Q: The target is an archaeal Toprim domain-containing protein, with this sequence: MDYVELHDDLERVLDDLIEKNRFVPVIVEGEYDRRALHELGVLGDVRVLNRGNSILALCETLAREHREAIILTDWDVRGGRLARNLRDALTASGMRYDDELRARLTLLCRKDIKDVESLHRFVERVAELAASRNQQRPSKRYYSERARSRDTRRRSQD

The starting binder is an 88-residue minibinder: MEKLTENQRKAIEEIINEGLEEVREWIIGDAVVEVLQPGPEPRDFIARIDGELFFVEVKRVGKMYKYTVLDAADDSIFETGEVEAKNQ

In silico complex, binder last:
Amino acid sequence: MDYVELHDDLERVLDDLIEKNRFVPVIVEGEYDRRALHELGVLGDVRVLNRGNSILALCETLAREHREAIILTDWDVRGGRLARNLRDALTASGMRYDDELRARLTLLCRKDIKDVESLHRFVERVAELAASRNQQRPSKRYYSERARSRDTRRRSQD
Amino acid sequence: MEKLTENQRKAIEEIINEGLEEVREWIIGDAVVEVLQPGPEPRDFIARIDGELFFVEVKRVGKMYKYTVLDAADDSIFETGEVEAKNQ
Repeated sequence: MDYVELHDDLERVLDDLIEKNRFVPVIVEGEYDRRALHELGVLGDVRVLNRGNSILALCETLAREHREAIILTDWDVRGGRLARNLRDALTASGMRYDDELRARLTLLCRKDIKDVESLHRFVERVAELAASRNQQRPSKRYYSERARSRDTRRRSQD
Repeated sequence: MEKLTENQRKAIEEIINEGLEEVREWIIGDAVVEVLQPGPEPRDFIARIDGELFFVEVKRVGKMYKYTVLDAADDSIFETGEVEAKNQ
């Protein structure tokens, strides 16, 4: 596991989440998830599913003021089921949804944590591990790698 | 929930053999597989296919790449497959 690379990848996803959440609400399962996101700098509108209302009622309320919501339920079976239900309910309310940020976090986190509430502590741990490795010498990778070139399209012609 | 079409499966297999250095999108006929992010393991990636998100996990076994396509929402297995590795 390259913790410097993992930390960089986590920071990119978190920066994207923070920036989008300035204008787009995030939907999480519980209050502890919202607290973890707040500790990570996700300071915009974060809505909690377990506040007594149905998923449909929440999405109808969101649709009055928003055109899109970010789905960020936990990385377990129940969280995945909720994510599908939210996608369907947001769509039924005429909203768009972002399920890509959750997938990006899941891919980076799923082997270590199963819920959003653990995300802040996980990021701190990865940062500590990356710092221990990096203190010995700079990696040439820091100066030679650029991610923007991943935009190149490929075709397989018939 | 549908199965992959033959062209979608071929696209995934070609992405696996090509590697992920600069692949963003792979098109075979009417099949479009958009690569959103490389995974933490070699040749793993996130793909969008027909609006749905999947994780593709890949392991080299001898002359073959064996792969699992997982529903990104809940990690359930959607399909498995294998393709002959073109590089040694």

A: All the structures and binding effects discussed here, however plausible, are computed rather than measured.

Q: The first mutant changes binder arginine 24 to tyrosine and tryptophan 26 to glutamine. Loop residue Arg24 grazes the target's Arg150 and Thr152, while Trp26, on strand 1, rests against its Arg154 and Ser156. What happens?

A: Predicted binding is about the same, so the starting design remains the reference, the best so far. Tyr24 grazes target Thr152, and Gln26 hydrogen-bonds to target Ser156, perhaps making up for the lost ring.

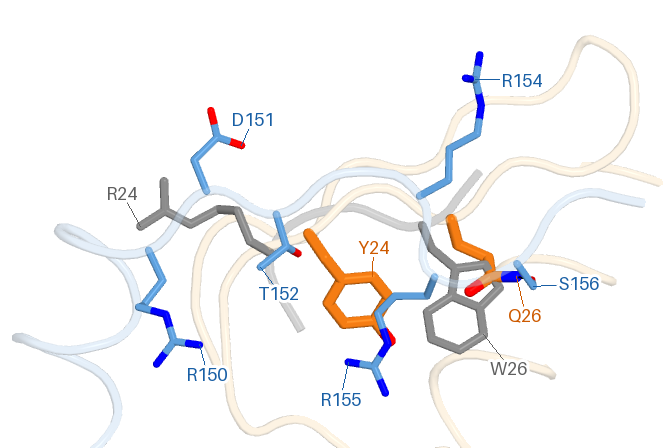
Arginine 24 to tyrosine and tryptophan 26 to glutamine, with old side chains gray, new ones orange, and target residues, including Thr152, Arg154 and Ser156, blue. Only one of the repeated predictions is pictured each time, with dashes for its possible hydrogen bonds; only those that persist from model to model count as bonds in the text.

Q: What about glutamate 25 to aspartate with leucine 53 to arginine? Glu25 has a salt bridge to target Arg153 and a backbone hydrogen bond to Arg154. Leu53, on strand 4, lies against target Asp99 and Glu100.

A: This mutant underperforms badly in silico. It has no reliable modelled placement, so contacts cannot show which substitution is responsible.

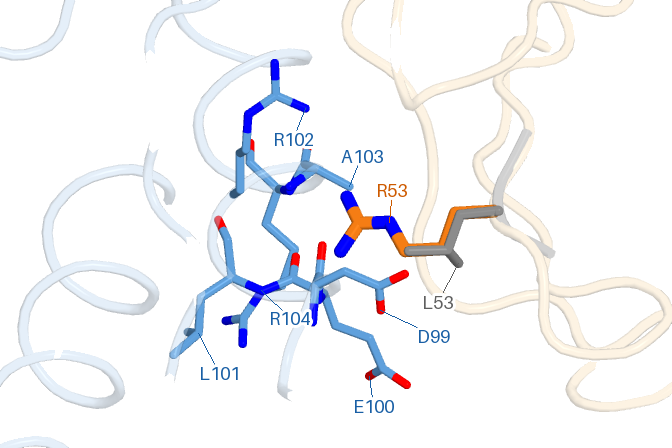
Leucine 53 to arginine, overlaid on the earlier design's pose near target Asp99, Glu100 and Ala103.

Q: Suppose isoleucines 27 and 46 both become arginine. Ile27 touches target Arg155 and pairs backbones with Ser156, while Ile46, on strand 3, sits against target Ala103, Arg104 and Leu107.

A: Predicted binding is far weaker, and the binder's position becomes uncertain. Both substitutions put positive charge near target arginines, so repulsion is plausible for either.

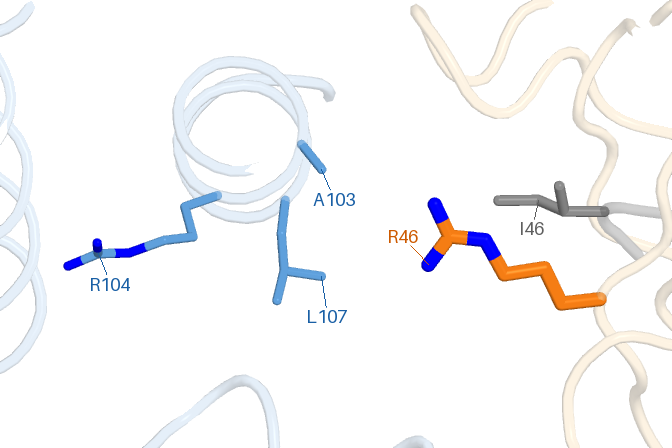
Isoleucine 46 to arginine, with target Ala103, Arg104 and Leu107.

Q: And arginine 24 to aspartate alone, at that light contact with target Arg150 and Thr152?

A: It ties with the reference by the score and is not kept. The binder shifts and Asp24 settles against target Thr152, but forms no salt bridge, which may be why reversing the charge matters little.

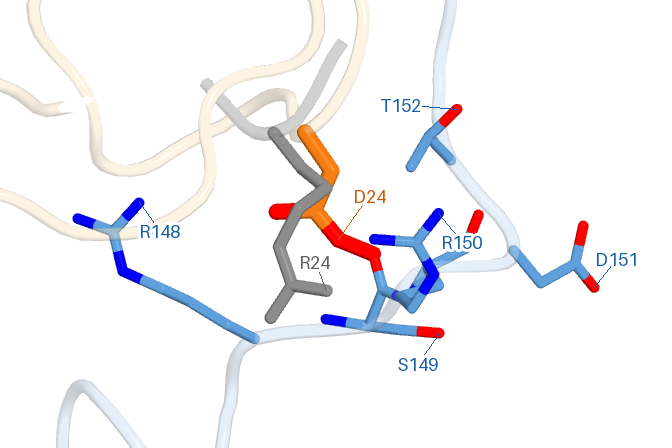
Arginine 24 to aspartate, beside target Arg150 and Thr152.

Q: Next come arginine 48 to asparagine and aspartate 75 to tryptophan. Arg48, on strand 3, forms salt bridges with target Asp99 and Glu100, and loop residue Asp75 forms one with target Arg110.

A: Predicted binding hardly changes, and the reference stands. In a shifted pose, Asn48 only brushes target Glu100, while the new tryptophan lies against the target's Trp75, Asp76, Thr106 and Arg110. Added packing may offset the lost charge pairs.

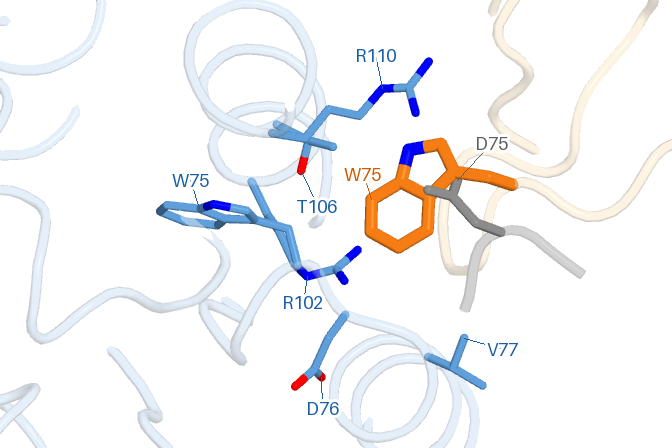
Aspartate 75 to tryptophan, with the target's Trp75, Asp76, Thr106 and Arg110.

Q: How does proline 38 to glutamine fare with arginine 48 to alanine? Pro38, on strand 2, just reaches target Leu107, and Arg48 has those two salt bridges.

A: The pair is inferior by the score. Ala48 makes no lasting contact, Gln38 only skims target Asp9, Leu107, Leu108 and Arg141, and binder Glu52 loses its bridge to target Arg87. The previous mutant loses the same bridges, but here little seems to compensate.

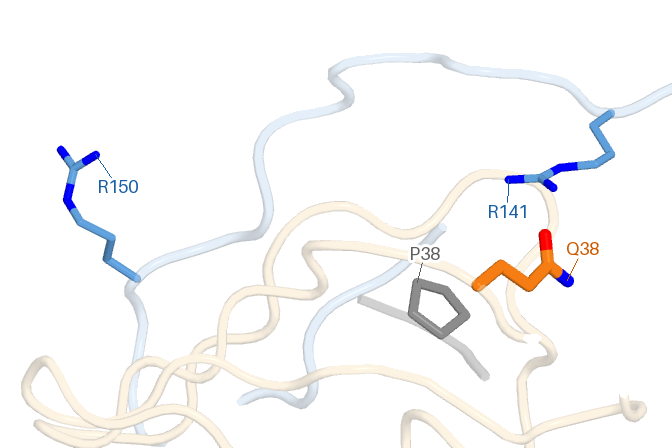
Proline 38 to glutamine, with target Arg141 and Arg150.

Q: What if proline 38 goes to tryptophan, next to target Leu107, and glutamate 25 to glutamine, where it bonds with target Arg153 and Arg154?

A: The result is level in silico, so neither is adopted. Trp38 still scarcely reaches target Leu107, and Gln25 trades both bonds for a faint contact with target Arg155. Those bonds therefore look dispensable.

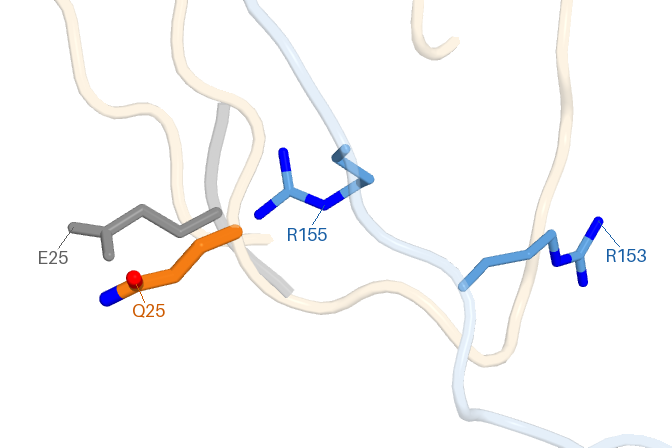
Glutamate 25 to glutamine, near target Arg153 and Arg155.

Q: Now take glycine 29 to glutamine with leucine 53 to arginine. Gly29 is in a loop without a stable target contact, and Leu53 lies against target Asp99 and Glu100.

A: This is predicted to diminish binding sharply, leaving no dependable pose. Both mutants carrying Arg53 fare this way, which casts suspicion on it despite the acidic target residues nearby, though it never appears alone.

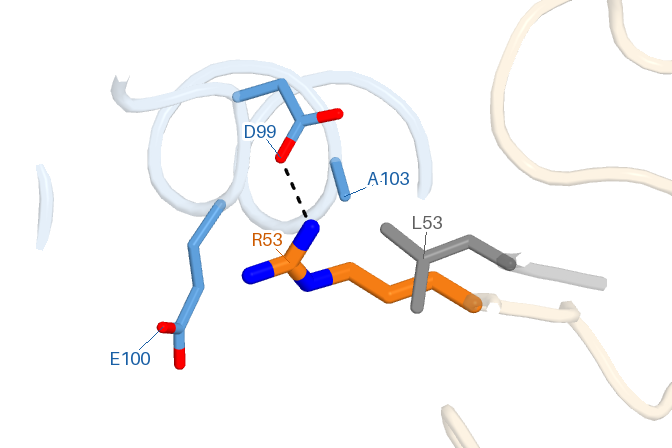
Leucine 53 to arginine, with target Asp99, Glu100 and Ala103.

Q: What about phenylalanine 55 to isoleucine and aspartate 75 to alanine? Phe55, on strand 4, covers target Ala103, Thr106, Leu107 and Arg110, and Asp75 pairs with that arginine.

A: The mutant outperforms the reference in silico and takes its place. Ile55 rests on target Thr106 and Leu107, while Ala75 grazes Thr106 and Arg110. Binder Leu70 now meets target Arg110, although binder Gln37 loses its hydrogen bond to target Arg104. Smaller side chains may let the sheet sit better against the target helix, but their separate effects are unknown.

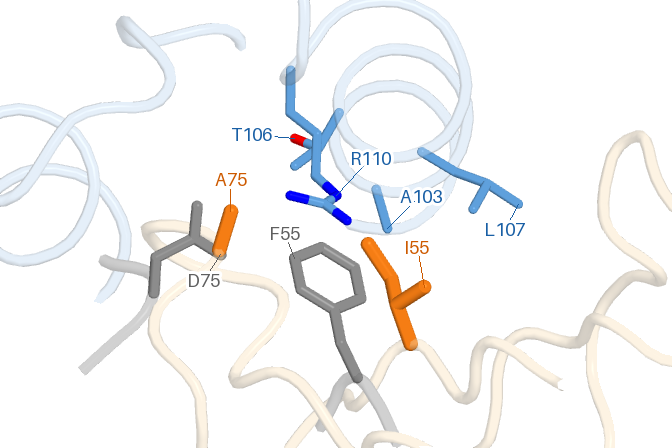
Phenylalanine 55 to isoleucine and aspartate 75 to alanine, with target Ala103, Thr106, Leu107 and Arg110.

Q: From that reference, what does glutamate 22 to glutamine do? This loop residue has no regular partner on the target.

A: It leaves predicted binding essentially unchanged and is not carried forward. Gln22 only brushes target Arg153, and binder Gln37 regains its hydrogen bond without evident benefit.

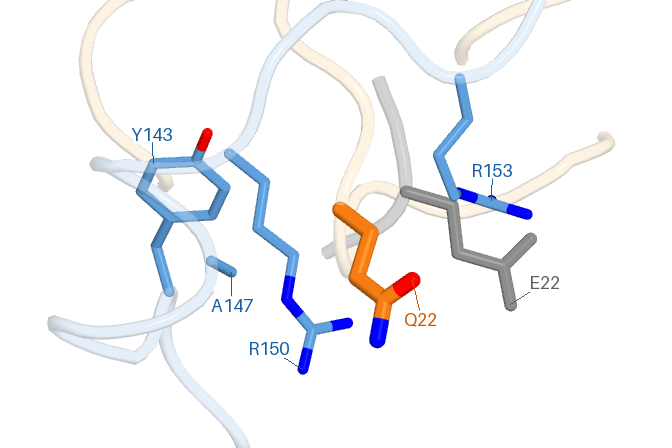
Glutamate 22 to glutamine, near target Arg150 and Arg153.

Q: Consider proline 40 to glutamine with isoleucine 46 to leucine. Loop residue Pro40 now skims target Glu5, Asp9 and Tyr142, and Ile46 contacts target Ala103, Arg104 and Leu107.

A: Predicted binding is stronger, making this the reference. Gln40 nestles against target Leu6 and Leu108 and hydrogen-bonds to Asp9. Leu46 keeps target Ala103 and Arg104, while binder Gln37 bonds to Arg104 and touches Leu107. Either substitution could be behind the improved fit.

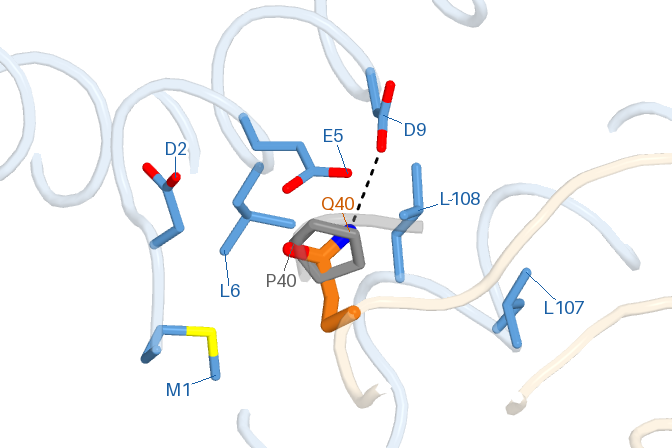
Proline 40 to glutamine, with target Leu6, Asp9 and Leu108.

Q: And changing glutamine 40 back to proline, given its contacts with target Leu6, Asp9 and Leu108?

A: That is superior by the score and becomes the reference. In a shifted pose, Pro40 lies against target Met1, Leu107 and Leu108, a nonpolar patch that seems to suit its ring. Only Leu46 separates this design from the reference of two steps ago, so the net gain belongs to that leucine.

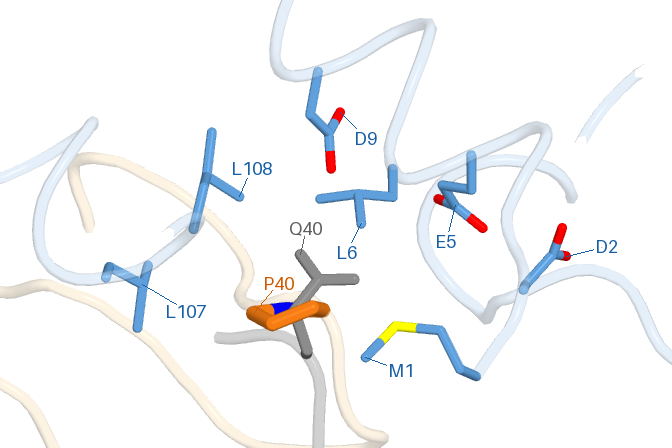
Glutamine 40 to proline, with target Met1, Leu107 and Leu108.

Q: What follows from glutamate 22 to aspartate plus isoleucine 55 to tryptophan? Glu22 has no lasting contact, and Ile55 rests on target Thr106 and Leu107.

A: The mutant is far inferior by the score. Trp55 presses on target Ala103, Arg104 and Leu107 and hydrogen-bonds to the Ala103 backbone, while binder Gln37 loses its bond to Arg104 and its hold on Leu107. Asp22 bonds to target Ser149 but sits close to the negative Asp151. Crowding, repulsion or both may be at work.

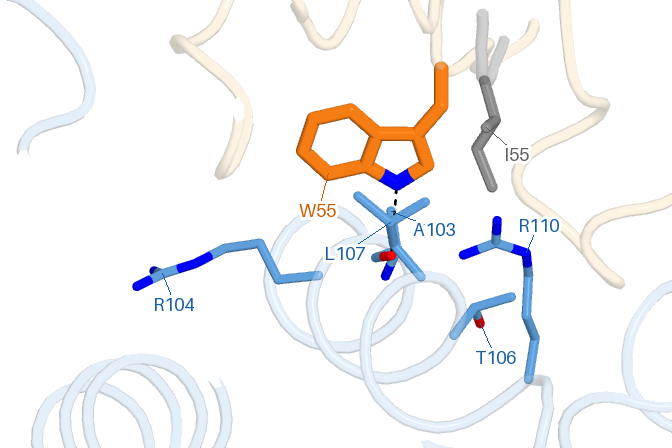
Isoleucine 55 to tryptophan, with target Ala103, Arg104 and Leu107.

Q: Suppose glutamate 22 to aspartate comes instead with aspartate 74 to tryptophan. Loop residue Asp74 forms a salt bridge with target Arg84.

A: This one underperforms in silico. Asp22 finds no steady partner, and Trp74 leans on target Arg84 without pairing with its charge. Losing that bridge is a likely cause, though Asp22 may contribute.

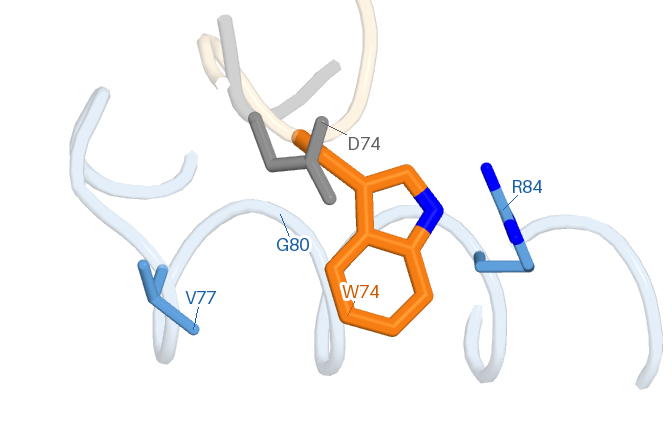
Aspartate 74 to tryptophan, with target Val77, Gly80 and Arg84.

Q: How about glutamate 21 to alanine and arginine 43 to lysine, both in loops? Glu21 grazes target Ser144, and Arg43 has no persistent contact.

A: The score is much the same, and the reference stays. Neither new residue engages the target. Binder Asp44 gains a salt bridge to target Lys111, possibly balancing packing lost at target Glu100 and Arg110.

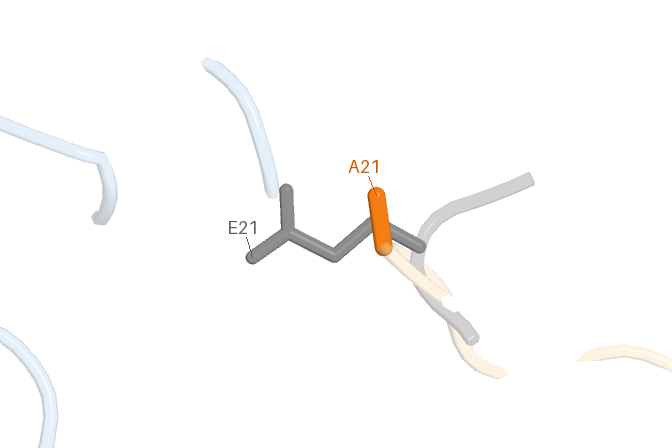
Glutamate 21 to alanine, with the old binder overlaid on the new pose and no target residue near enough to draw.

Q: Next are glutamine 37 to phenylalanine and phenylalanine 45 to tyrosine. Gln37, on strand 2, hydrogen-bonds to target Arg104 and lies against it and Leu107. Phe45, on strand 3, just reaches that leucine.

A: Together they are predicted to diminish binding. Phe37 keeps only target Leu107, Tyr45 remains marginal, and binder Pro40 slips off target Met1 and Leu107. Salt bridges gained elsewhere apparently fail to replace the lost hydrogen bond and packing.

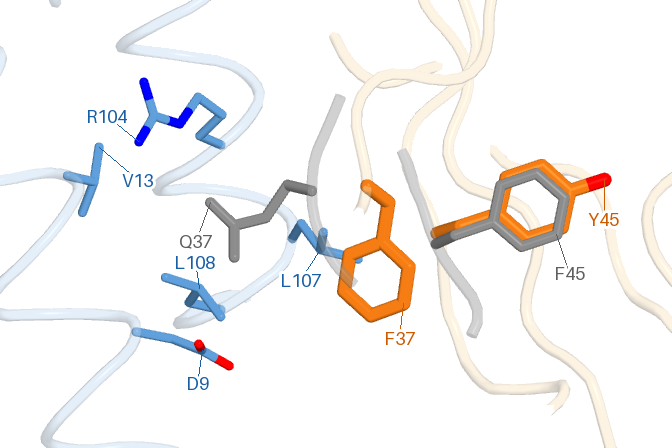
Glutamine 37 to phenylalanine and phenylalanine 45 to tyrosine, with target Arg104, Leu107 and Leu108.

Q: What of leucine 20 to proline with arginine 24 to aspartate? In the reference, neither loop residue touches the target consistently.

A: The pair is predicted to boost binding, and both enter the reference. Neither new residue makes a stable contact, so direct contacts do not explain the gain. Proline might stiffen the loop, and aspartate might suit the target's arginine-rich tail, although Asp24 alone makes no difference in the starting design.

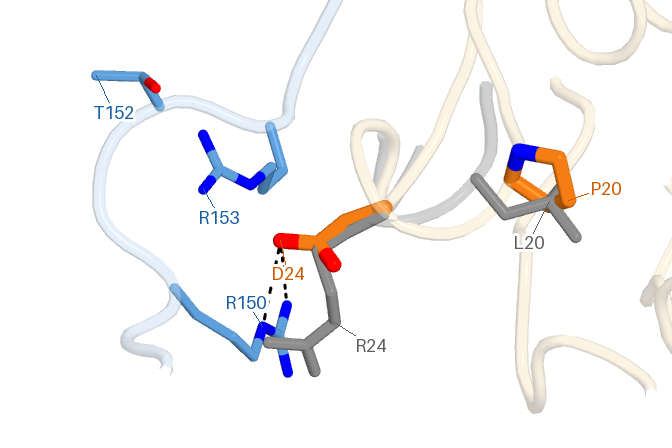
Arginine 24 to aspartate and leucine 20 to proline, with target Arg150, Thr152 and Arg153.

Q: And glutamine 37 to glutamate with leucine 70 to phenylalanine? Gln37 still holds target Arg104 and Leu107, while Leu70, on strand 5, lightly touches target Arg110.

A: Predicted binding is much weaker. Glu37 forms a salt bridge with target Arg104 but also lies near target Asp9, and Phe70 only grazes Arg110. Repulsion between the acids may outweigh the bridge, though a cost from Phe70 cannot be excluded.

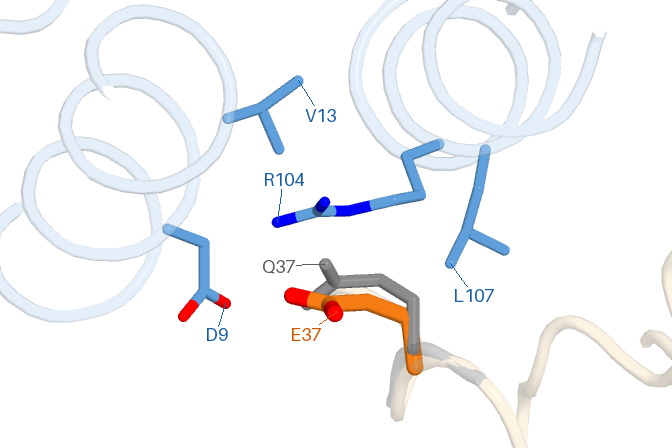
Glutamine 37 to glutamate, with target Asp9, Arg104 and Leu107.

Q: Which design is best overall?

A: It is the one carrying leucine 20 to proline, arginine 24 to aspartate, isoleucine 46 to leucine, phenylalanine 55 to isoleucine and aspartate 75 to alanine. It far outperforms the start in silico, and its interface is confidently predicted. Its sequence is: MEKLTENQRKAIEEIINEGPEEVDEWIIGDAVVEVLQPGPEPRDFLARIDGELFIVEVKRVGKMYKYTVLDAADASIFETGEVEAKNQ

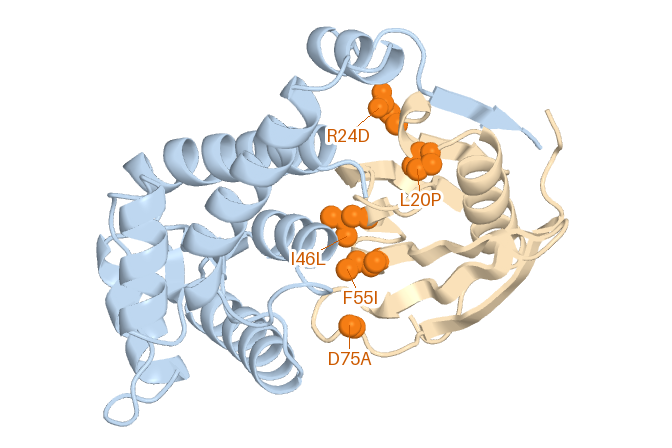
The whole final complex, with the target pale blue, the binder pale orange, and side chains that differ from the start as orange spheres.

Q: So what does this target want from a binder?

A: The predictions favor a sheet that lays medium-sized nonpolar side chains along the target helix from Asp99 to Leu108. On the binder, that means leucine at 46 and 53 and isoleucine at 55, with Pro40 reaching the nonpolar patch beside them. Neutral Gln37 supplies a hydrogen bond to target Arg104 without bringing a charge near target Asp9.

Around this core, the favored design pairs charges: binder Arg48 with target Glu100, binder Asp71 and Asp74 with target Arg84, binder Glu57 with target Arg110 and Lys111, and binder Asp44 with that same lysine.

The predictions disfavor mutants with arginine at binder position 27, 46 or 53, tryptophan at 55 or 74, or glutamate or phenylalanine at 37. Each of those comes paired with another substitution, so the individual warnings are inferences. Taken together, they argue against adding charge or bulk to the core.